# A two-helix minibinder against a cat flea SIX6-like protein

The target was the homeobox protein SIX6-like from the cat flea, Ctenocephalides felis. The sequence used may represent a single domain of it.

Target sequence: MEAPLDMSSRALPGPLLSQGVPPAPPLPTLSFTLDQVSSVCETLEESGDIERLARFLWSLPVAHPNILELDRSEAVLRARAIVAFHSGHFRELYAILERHKFTRDSHGKLQAMWLEAHYQEAEKLRGRPLGPVDKYRVRKKFPLPYSISEGEPKSHCFKERTRNLLREWYLQDPYPNPTKKRELAQATGLTPTQVGNWFKNRRQRDRAAAAKNR

Starting binder, 92 residues: DDEEDEEERKKKDEIAEKIVKIFDKMKKAAPEFRKARKEYEKVMKDDDPSEKKVKKARKALDKASKDLEKYIRLGKKLIEELMELLDEERRR

Folding the sequences together gives this model.
């Protein structure tokens, strides 16, 4: 049904401004739709002018304050990756590419940026350009993440969708109670025991990773 | 076809440049609007505010509001024009 009975949102603080004082102007609408923002990002990317793309992206928090919604647009994410790459912010680039799944249309460009960023970091560390053997070693050390490749299809089952759902809940609550275990089991096609084991094993893995300090 | 593609690319580039410039103006104008609104609210919380202070604060708020609304309106119009061009391109 409708919104809760919050009387504070209806009341004006202090006296009403009815006589001799004009009313305050209405608040301007500051948001643009995700589709509008995505269209601009695509056009700026196509132009190749990275500086204009960066300036547009830097202005977005004013025009579209819901940053989480912006991460729903592949065009916005790809634009952020492009700007991060050209700005030398390679940690940000890697985070974007590892944490978001991209469609096949984006893979070629994003793969090229992933590889070139790692090549540039290796060149800086060595103080000289990389030869073909050096580039091969970099590619072996930093394989393409699944998010920007078709993946190396190892004939894996439907479990990817299941793991994504469980992973999202784990980030919210690593200790599901029995009711939540049953709910997750129903949503994934697993048993509640299998869900419980998944969470237990994940917590154990995270504790082991933290203890290693690597 | 090559001439049409080049002309269309120039048109998209011109609109995109205007959009970036207007978003830069919004980025600068929004804080000024929020500052002017806070000042107006502060003045109006006084039980017996000076007529001179109220008029000054209101004038600043009205100007900041008009500037910001103008930029938002222009930005939306430019993006609509861009999206129409993109729709035409996809139909070809």
């Amino acid at each position: 049904m409708e919104a809760p009975l919050d009387m504070s949102s209806r009341a004006l603080p202090g006296p009403l401004l009815s006589q001799g004082v004009p009313p305050a102007p209405p608040l301007p609408t500051l948001s643009f739709t995700l589709d509008q923002v995505s269209s601009v990002c695509e056009t700026l990317e196509e132009s190749g002018d990275i500086e204009r793309l960066a300036r547009f992206l830097w202005s977005l928090p004013v025009a579209h304050p819901n940053i989480l919604e912006l991460d729903r647009s592949e065009a916005v994410l790809r634009a952020r990756a492009i700007v991060a790459f050209h700005s030398g912010h390679f940690r940000e680039l890697y985070a974007i590419l590892e944490r978001h799944k991209f469609t096949r249309d984006s893979h070629g460009k994003l793969q090229a940026m992933w590889l070139e960023a790692h090549y540039q970091e290796a060149e800086k560390l060595r103080g000289r350009p990389l030869g073909p053997v050096d580039k091969y070693r970099v590619r072996k050390k930093f394989p393409l993440p699944y998010s920007i490749s078709e993946g190396e299809p190892k004939s894996h089952c439907f479990k990817e969708r299941t793991r994504n759902l469980l992973r999202e809940w784990y980030l919210q609550d690593p200790y599901p109670n029995p009711t939540k275990k049953r709910e997750l089991a129903q949503a994934t096609g697993l048993t509640p025991t299998q869900v419980g084991n998944w969470f237990k094993n994940r917590r154990q893995r995270d504790r082991a990773a933290a203890a290693k300090n690597r | 076809d090559d001439e049409e593609d080049e002309e269309e690319r120039k048109k998209k580039d011109e609109i995109a440049e205007k959009i970036v410039k207007i978003f830069d103006k919004m980025k600068k104008a929004a804080p000024e609007f929020r500052k002017a609104r806070k000042e107006y609210e502060k003045v109006m919380k006084d039980d017996d505010p000076s007529e001179k202070k109220v008029k000054k604060a209101r004038k600043a708020l009205d100007k900041a509001s008009k500037d910001l609304e103008k930029y938002i309106r222009l930005g939306k119009k430019l993006i609509e024009e861009l999206m129409e061009l993109l729709d035409e391109e996809r139909r070809r």

The site on the target comprised a proline-rich loop from V21 to F32, a helical stretch from D35 to S47, and, past D49, another from R52 to A63. The binder lay against it with two helices. All structures were modeled, and every statement about binding is a prediction drawn from a computed assessment of the interface, with nothing measured. Each round was compared with the baseline, the best design up to that point.

## The helical face and the proline-rich loop

Round 1 made the substitution L82Y in the binder's second helix, and the variant ranked far lower. Tyrosine packed on target V40 and T43, as leucine had. On the first helix, however, binder K12 lost its salt bridge to target E46, and binder M26 and K27 came away from target F32 and S59, while V20 gained target R52. The large ring may have shifted how the whole binder sat.

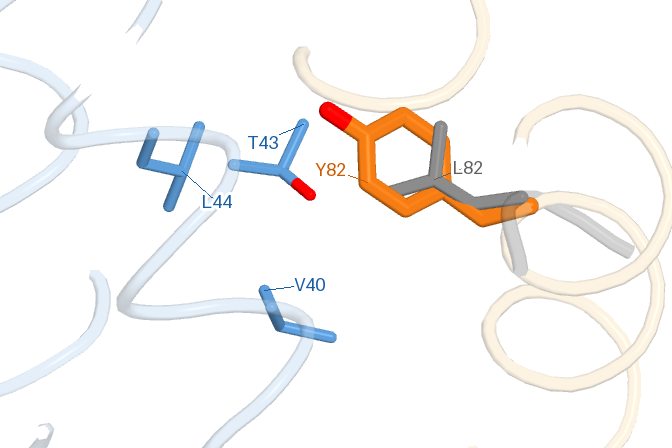
L82Y near target V40, T43 and L44, with the old binder laid onto the new pose, the old side chain gray, the new one orange and target residues blue. Each close-up shows one of several predicted models, with close polar atoms joined by dashes; the discussion ignores those that don't recur across predictions.

In round 2, Y40F on the first helix left the ranking essentially unchanged. Phenylalanine kept the packing on target A24 and added target V21, which suggested that a ring sufficed here without the hydroxyl. The baseline kept tyrosine.

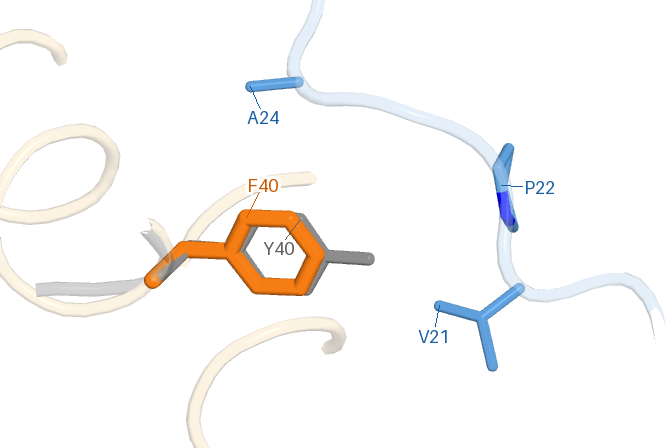
Y40F beside target V21, P22 and A24, with the old binder laid onto the new pose.

Round 3 combined F23Q, R58Y, E69L and L86I, and was predicted to impair binding severely. The model could not place this variant reliably. In the baseline, binder F23 had nestled among target F32, F56, S59 and A63, and binder R58 had hydrogen-bonded to the backbone of target P22 and P23. Binder E69 had rested on target P28, while L86 had only grazed the target. Putting a polar amide in the largely nonpolar pocket and giving up the arginine's hydrogen bonds were both plausible costs, but neither was isolated.

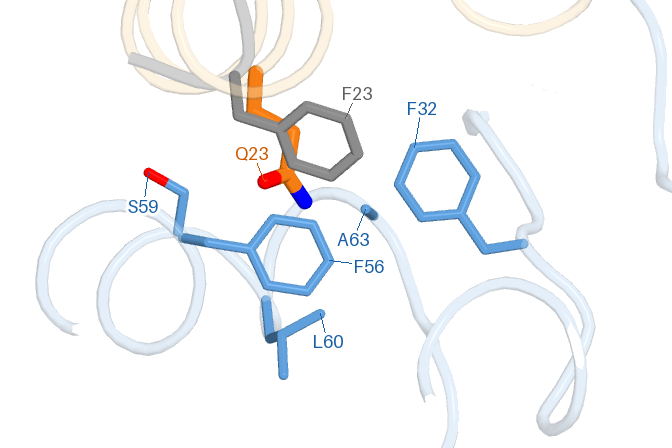
F23Q with target F32, F56, S59, L60 and A63.

S65V, L68W, I79L and L82T, all on the second helix, ranked far lower in round 4. Again no dependable pose emerged. Binder S65 had made little contact, but L68 had packed on target P28 and L30, I79 on target F32, Q36 and V40, and L82 on target V40 and T43. Reshaping three nonpolar contacts at once may have spoiled the fit along this helix.

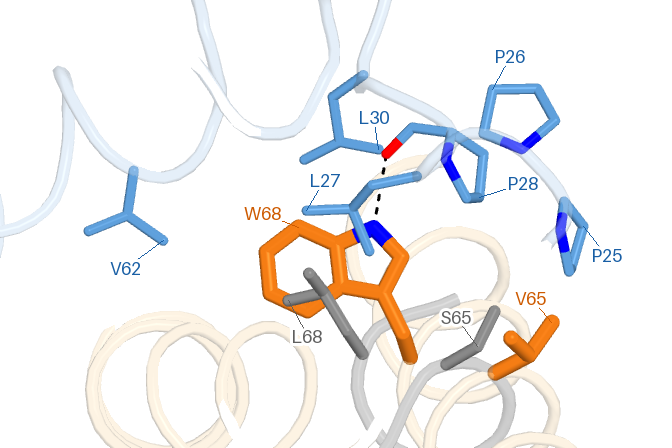
L68W and S65V with target P25, P26, L27, P28, L30 and V62.

Round 5 tested M44K, with no appreciable effect on predicted binding. Methionine had packed on target L17, whereas lysine lay on target V21, and binder R58 lost its packing on target P22. At this edge of the site, a lysine could plausibly offer its carbon chain while leaving its charge in solvent. The substitution was not kept.

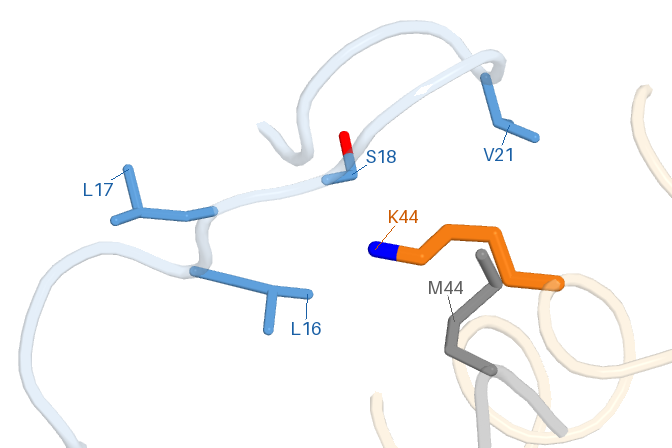
M44K near target L16, L17, S18 and V21.

## The charged patch and the neighboring helix

In round 6, E17R on the first helix was predicted to improve binding, and it entered the baseline. Glutamate had packed on target R52 and formed a salt bridge with it. Arginine kept the packing but set two positive charges close together, and binder D13 lost a backbone hydrogen bond with the same target residue. These contacts did not explain the gain.

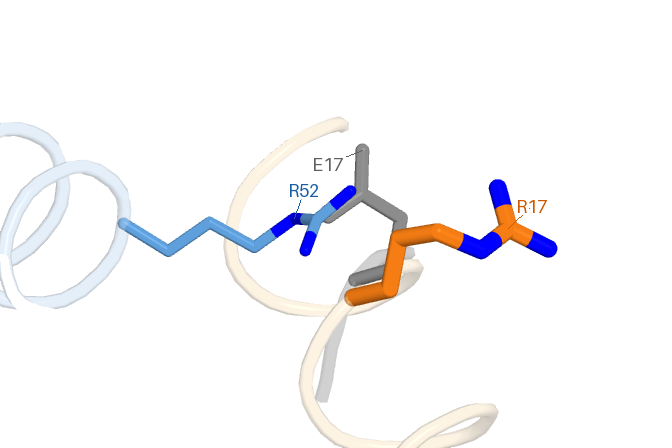
E17R next to target R52.

L82F, in round 7, ranked lower than the new baseline. The ring retained leucine's contacts with target V40 and T43 and added S39. Binder V20 and M83 picked up target F56 and S39, but binder I79 lost target V40, M83 lost target D35, and Y40 lost target A24. As with tyrosine, a six-membered ring seemed to be accommodated only at the expense of other contacts.

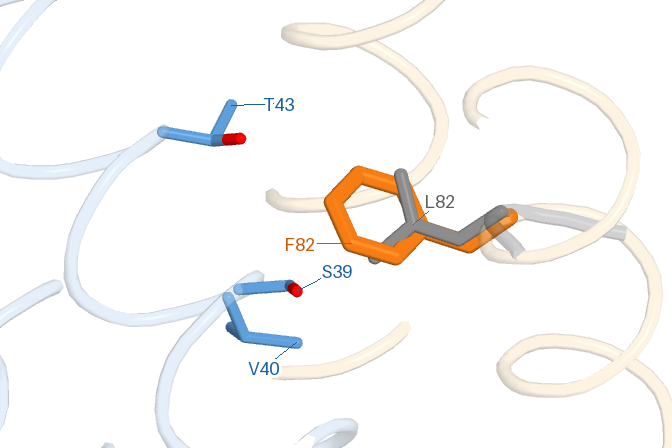
L82F against target S39, V40 and T43, with the old binder laid onto the new pose.

Round 8 introduced K12G, and the variant was predicted to bind much worse. The lysine's salt bridge to target E46 disappeared, leaving glycine only faintly in touch with target T43. New packing of binder A16 on target T43 and V20 on target F56 did not compensate. Glycine is also a poor helix former, which may have added to the cost of losing the charge pair.

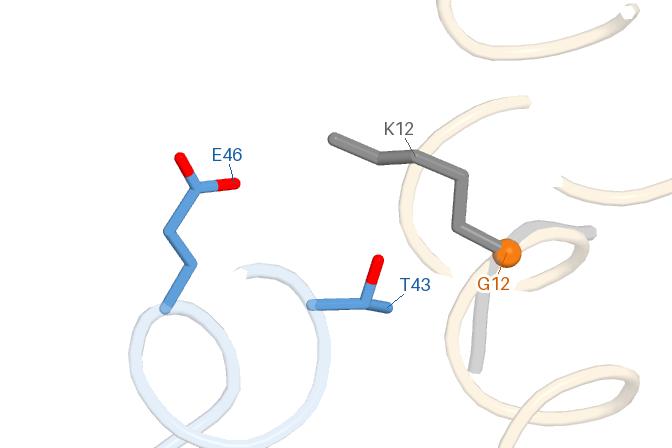
K12G with target T43 and E46.

At the same position, K12F ranked far lower in round 9. The variant had no trustworthy pose from which to read contacts. Phenylalanine offers bulk but cannot pair with target E46, so the result suggested that simply filling the space was no replacement for a flexible, positive side chain.

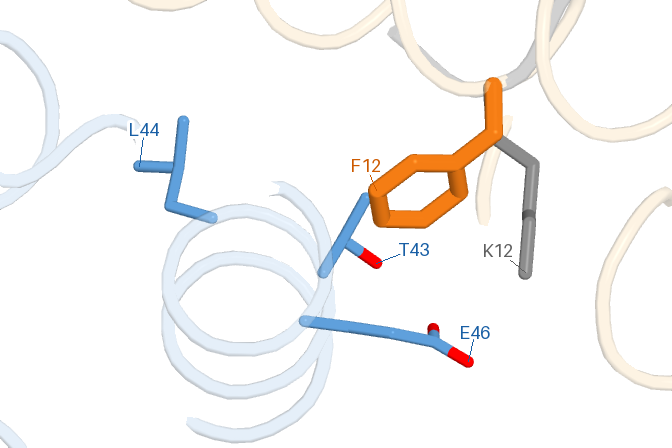
K12F near target T43, L44 and E46, with the variant laid onto the earlier design's pose.

## Contacts spread along both binder helices

Round 10 brought together R17K, R58E, L68Y and L86I, and was predicted to impair binding. Binder K17 sat against target R52 much as arginine had, and I86, like leucine, hardly reached the target. Binder Y68 extended its packing from target P28 to L27 and V62 as well. Binder E58, however, held no stable contact, giving up the hydrogen bonds to the backbone of target P22 and P23. Glutamate cannot donate such bonds to carbonyl oxygens, making it a likely, though unproven, source of the decline.

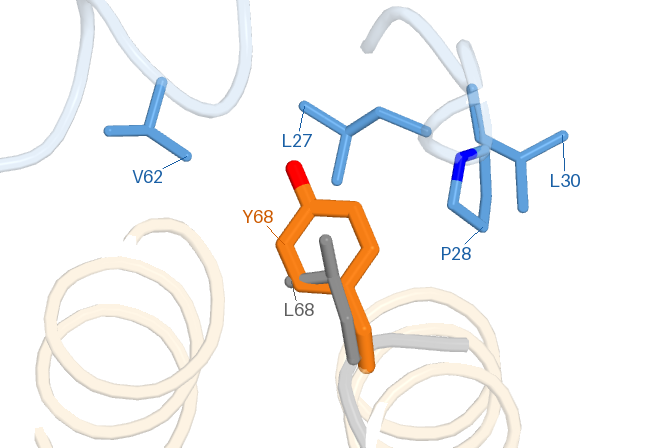
L68Y among target L27, P28, L30 and V62.

The set D13I, K27R, S65L and I79M ranked higher in round 11, and all four were carried forward. Binder I13 packed on target S47, and L65 on target P25 and P28, where the smaller polar residues had only brushed them. Binder R27 added target V62 to lysine's contacts with W58 and S59, while M79 kept isoleucine's partners, target F32, Q36 and V40.

Elsewhere, binder R17 gained a salt bridge to target D49, and A16 and V20 packed on target T43 and F56. Packing was lost between binder V20, F23 and L82 and target R55, S59 and T43, respectively. Fuller nonpolar coverage was a reasonable reading of the gain, though no single substitution could be credited.

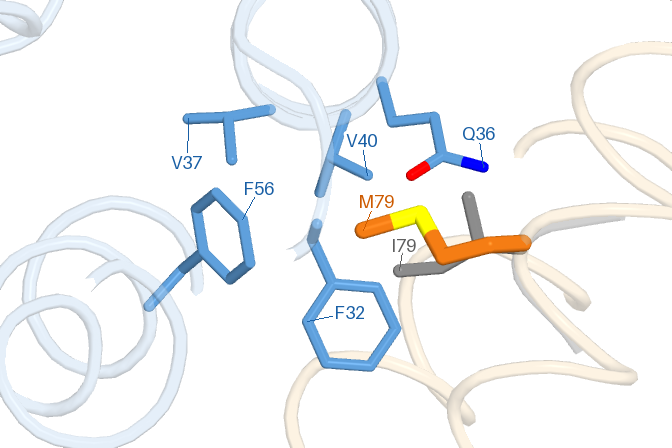
I79M with target F32, Q36, V37, V40 and F56.

Round 12 tried R27E, F33V, R34A and E69N, which together ranked about level with the baseline and were not kept. Binder E27 held target S59 and V62 but lost W58. Binder V33 gave up the ring's packing along target P25 to P28, and A34 lost a marginal contact with target L27. In return, binder N69 settled on target P28, R37 on target L27, and R58 on target P25. The loop appeared able to trade one set of partners for another.

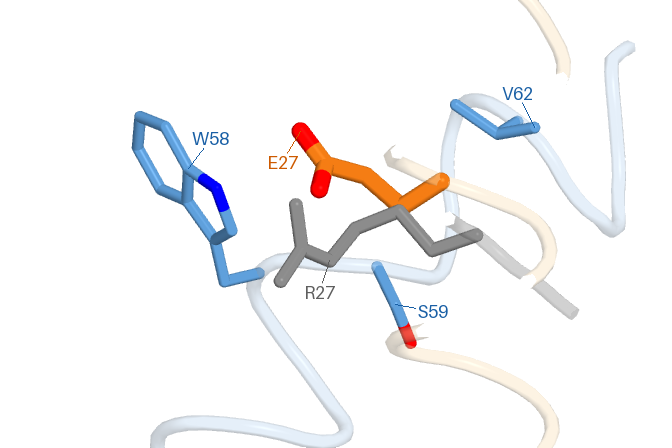
R27E beside target W58, S59 and V62.

## Where the target's loop meets its helices

With A30V in round 13, the design was predicted to bind better and became the baseline. Alanine, on the first helix, had scarcely reached target V62. Valine packed on both target L27 and V62, and binder L86 also gained contact with target S39. The two extra methyl groups probably filled a small nonpolar gap between the target's loop and helix.

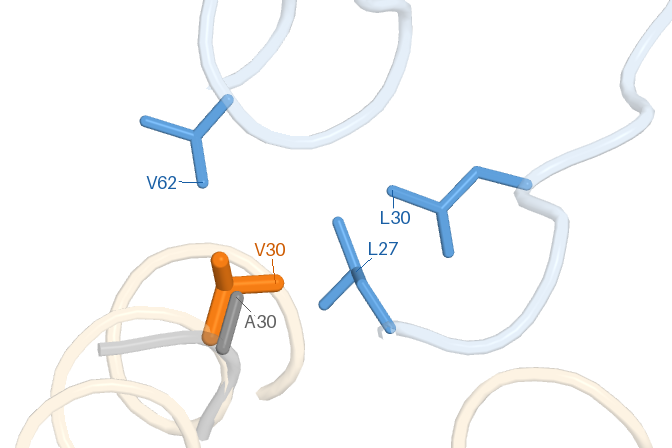
A30V with target L27, L30 and V62.

Round 14 tested L61F on the second helix, and it ranked lower. Leucine had packed on target A24 and P25, but phenylalanine kept only P25. Binder F33 also lost target P25 and P26, and binder E41 lost target A24. The rigid ring seemed a poorer match for the loop, loosening its contact with the first helix too.

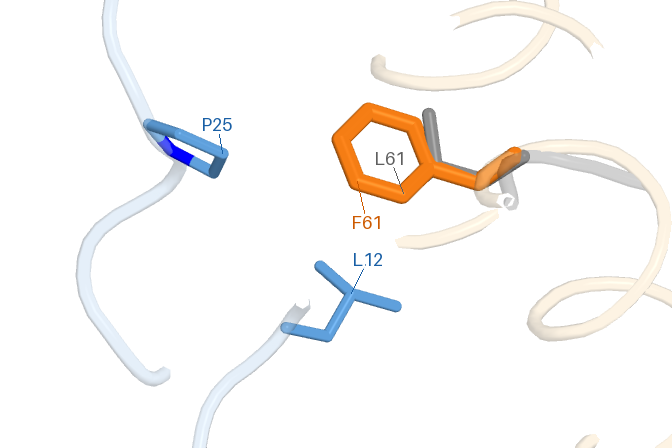
L61F near target L12 and P25, with the old binder laid onto the new pose.

K12R made little difference to the ranking in round 15, so lysine stayed. Arginine preserved the salt bridge to target E46, though not the packing on target T43. Binder R9 and V20 gained target E46 and R55, while binder L86 lost target S39. Set beside glycine and phenylalanine, this suggested that either long, positive side chain suited the position.

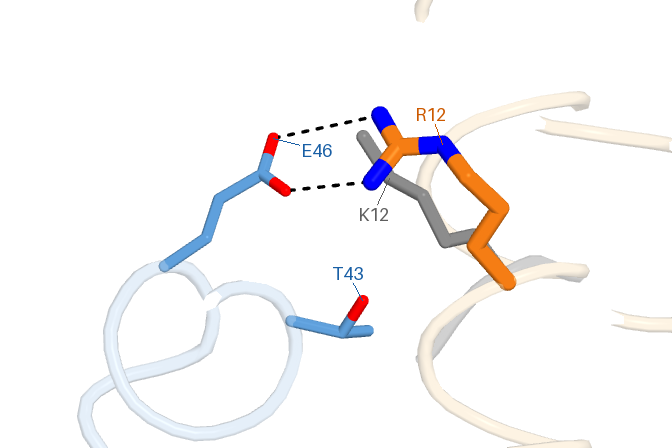
K12R with target T43 and E46.

## The helical face and the loop revisited

In round 16, V20I, L82A, M83K and L86E were predicted to impair binding substantially. Binder I20 added target R52 to valine's contacts with L44 and F56. On the second helix, A82 no longer reached target S39 or V40, and K83 lost most of methionine's packing on target D35, Q36 and S39. Binder E86 hydrogen-bonded to target S39 but sat near the like charge of target E42. Despite some new packing elsewhere, binder R17 lost its bridge to target D49, and A16 and I19 lost target T43 and V40. Thinner coverage of this target helix may have been responsible, but the four effects could not be separated.

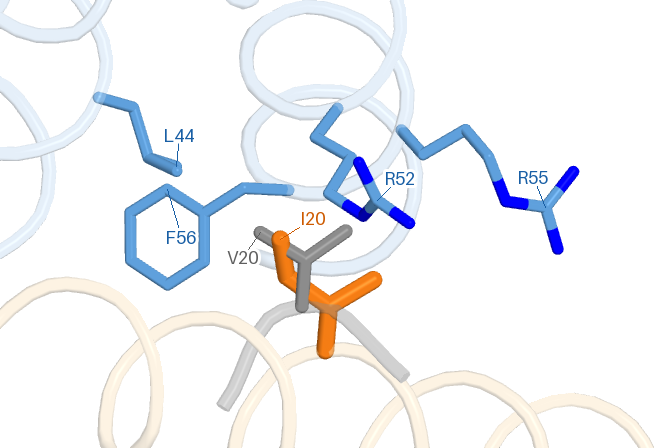
V20I among target L44, R52, R55 and F56.

Round 17 combined D24I, K76R, L82H and L86Q, leaving predicted binding much the same, and the baseline stood. Binder I24 packed on target R55 and W58, where aspartate had made little contact. Binder R76 stayed on target F32 and added a hydrogen bond to the backbone of target T29. Binder H82 packed on target S39, V40 and T43 and hydrogen-bonded to S39, while Q86 largely let go of that serine.

Binder R27 also bonded to the backbone of target W58, and binder R90 paired with target D35, but the bridge from binder K12 to target E46 was lost. The gains may have offset that loss. In this company at least, a smaller, polar ring was tolerated at binder position 82.

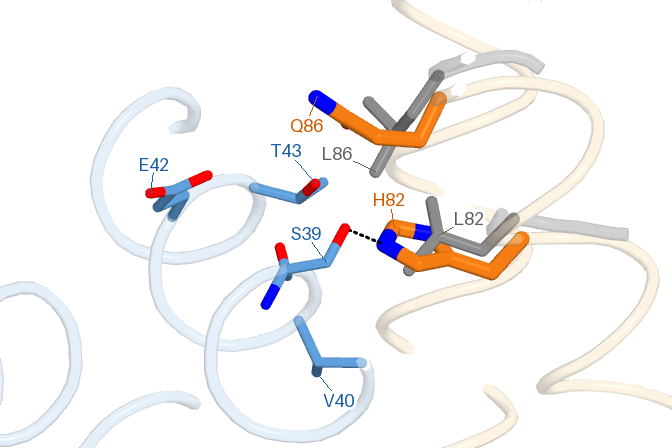
L82H and L86Q against target S39, V40, E42 and T43.

L61E, in round 18, was predicted to bind worse. Glutamate made no lasting contact where leucine had packed on target A24 and P25. Binder F33 again lost target P25 and P26, and binder V30 lost target L27. A charged group was presumably ill suited to this nonpolar stretch, and both replacements suggested that leucine helped hold the loop against the binder.

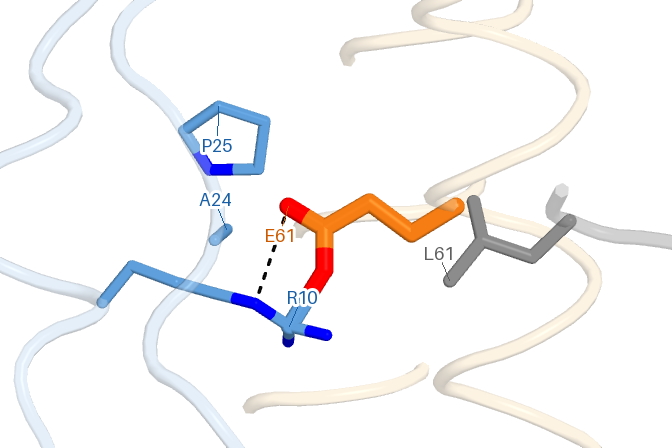
L61E near target R10, A24 and P25.

## What the predictions favored

The best design came from round 13 and ranked far higher than the start, with a confidently modeled interface. It carried D13I, E17R, K27R, A30V, S65L and I79M.

Final sequence: DDEEDEEERKKKIEIARKIVKIFDKMRKAVPEFRKARKEYEKVMKDDDPSEKKVKKARKALDKALKDLEKYIRLGKKLMEELMELLDEERRR

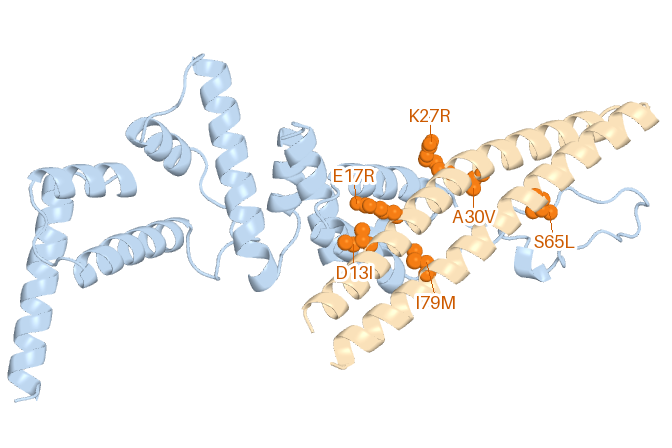
The whole final complex, with the target pale blue, the binder pale orange and the side chains that differ from the start as orange spheres.

The predictions favored a mostly nonpolar interface with charges at its margin. In the model, binder F23 sat among target F32, F56, L60 and A63, flanked by binder I19, V20, M26 and M79, though none of these was tested alone. Single substitutions gave firmer support for valine over alanine at binder position 30, leucine at 61 against the proline-rich loop, and leucine at 82 against target V40. They also favored lysine or arginine at binder position 12, opposite target E46, and arginine over glutamate at 17, near target D49 and R52.

Combined substitutions gave weaker support for nonpolar side chains at binder positions 13 and 65, methionine at 83, and arginine at 58 to hydrogen-bond with the loop backbone. Binder positions 40 and 44 accepted the replacements tried. The predictions disfavored glycine or phenylalanine at 12, phenylalanine or glutamate at 61, and phenylalanine or tyrosine at 82. Overall, they favored filling small gaps with modest nonpolar side chains and avoiding bulky rings where a leucine already fitted.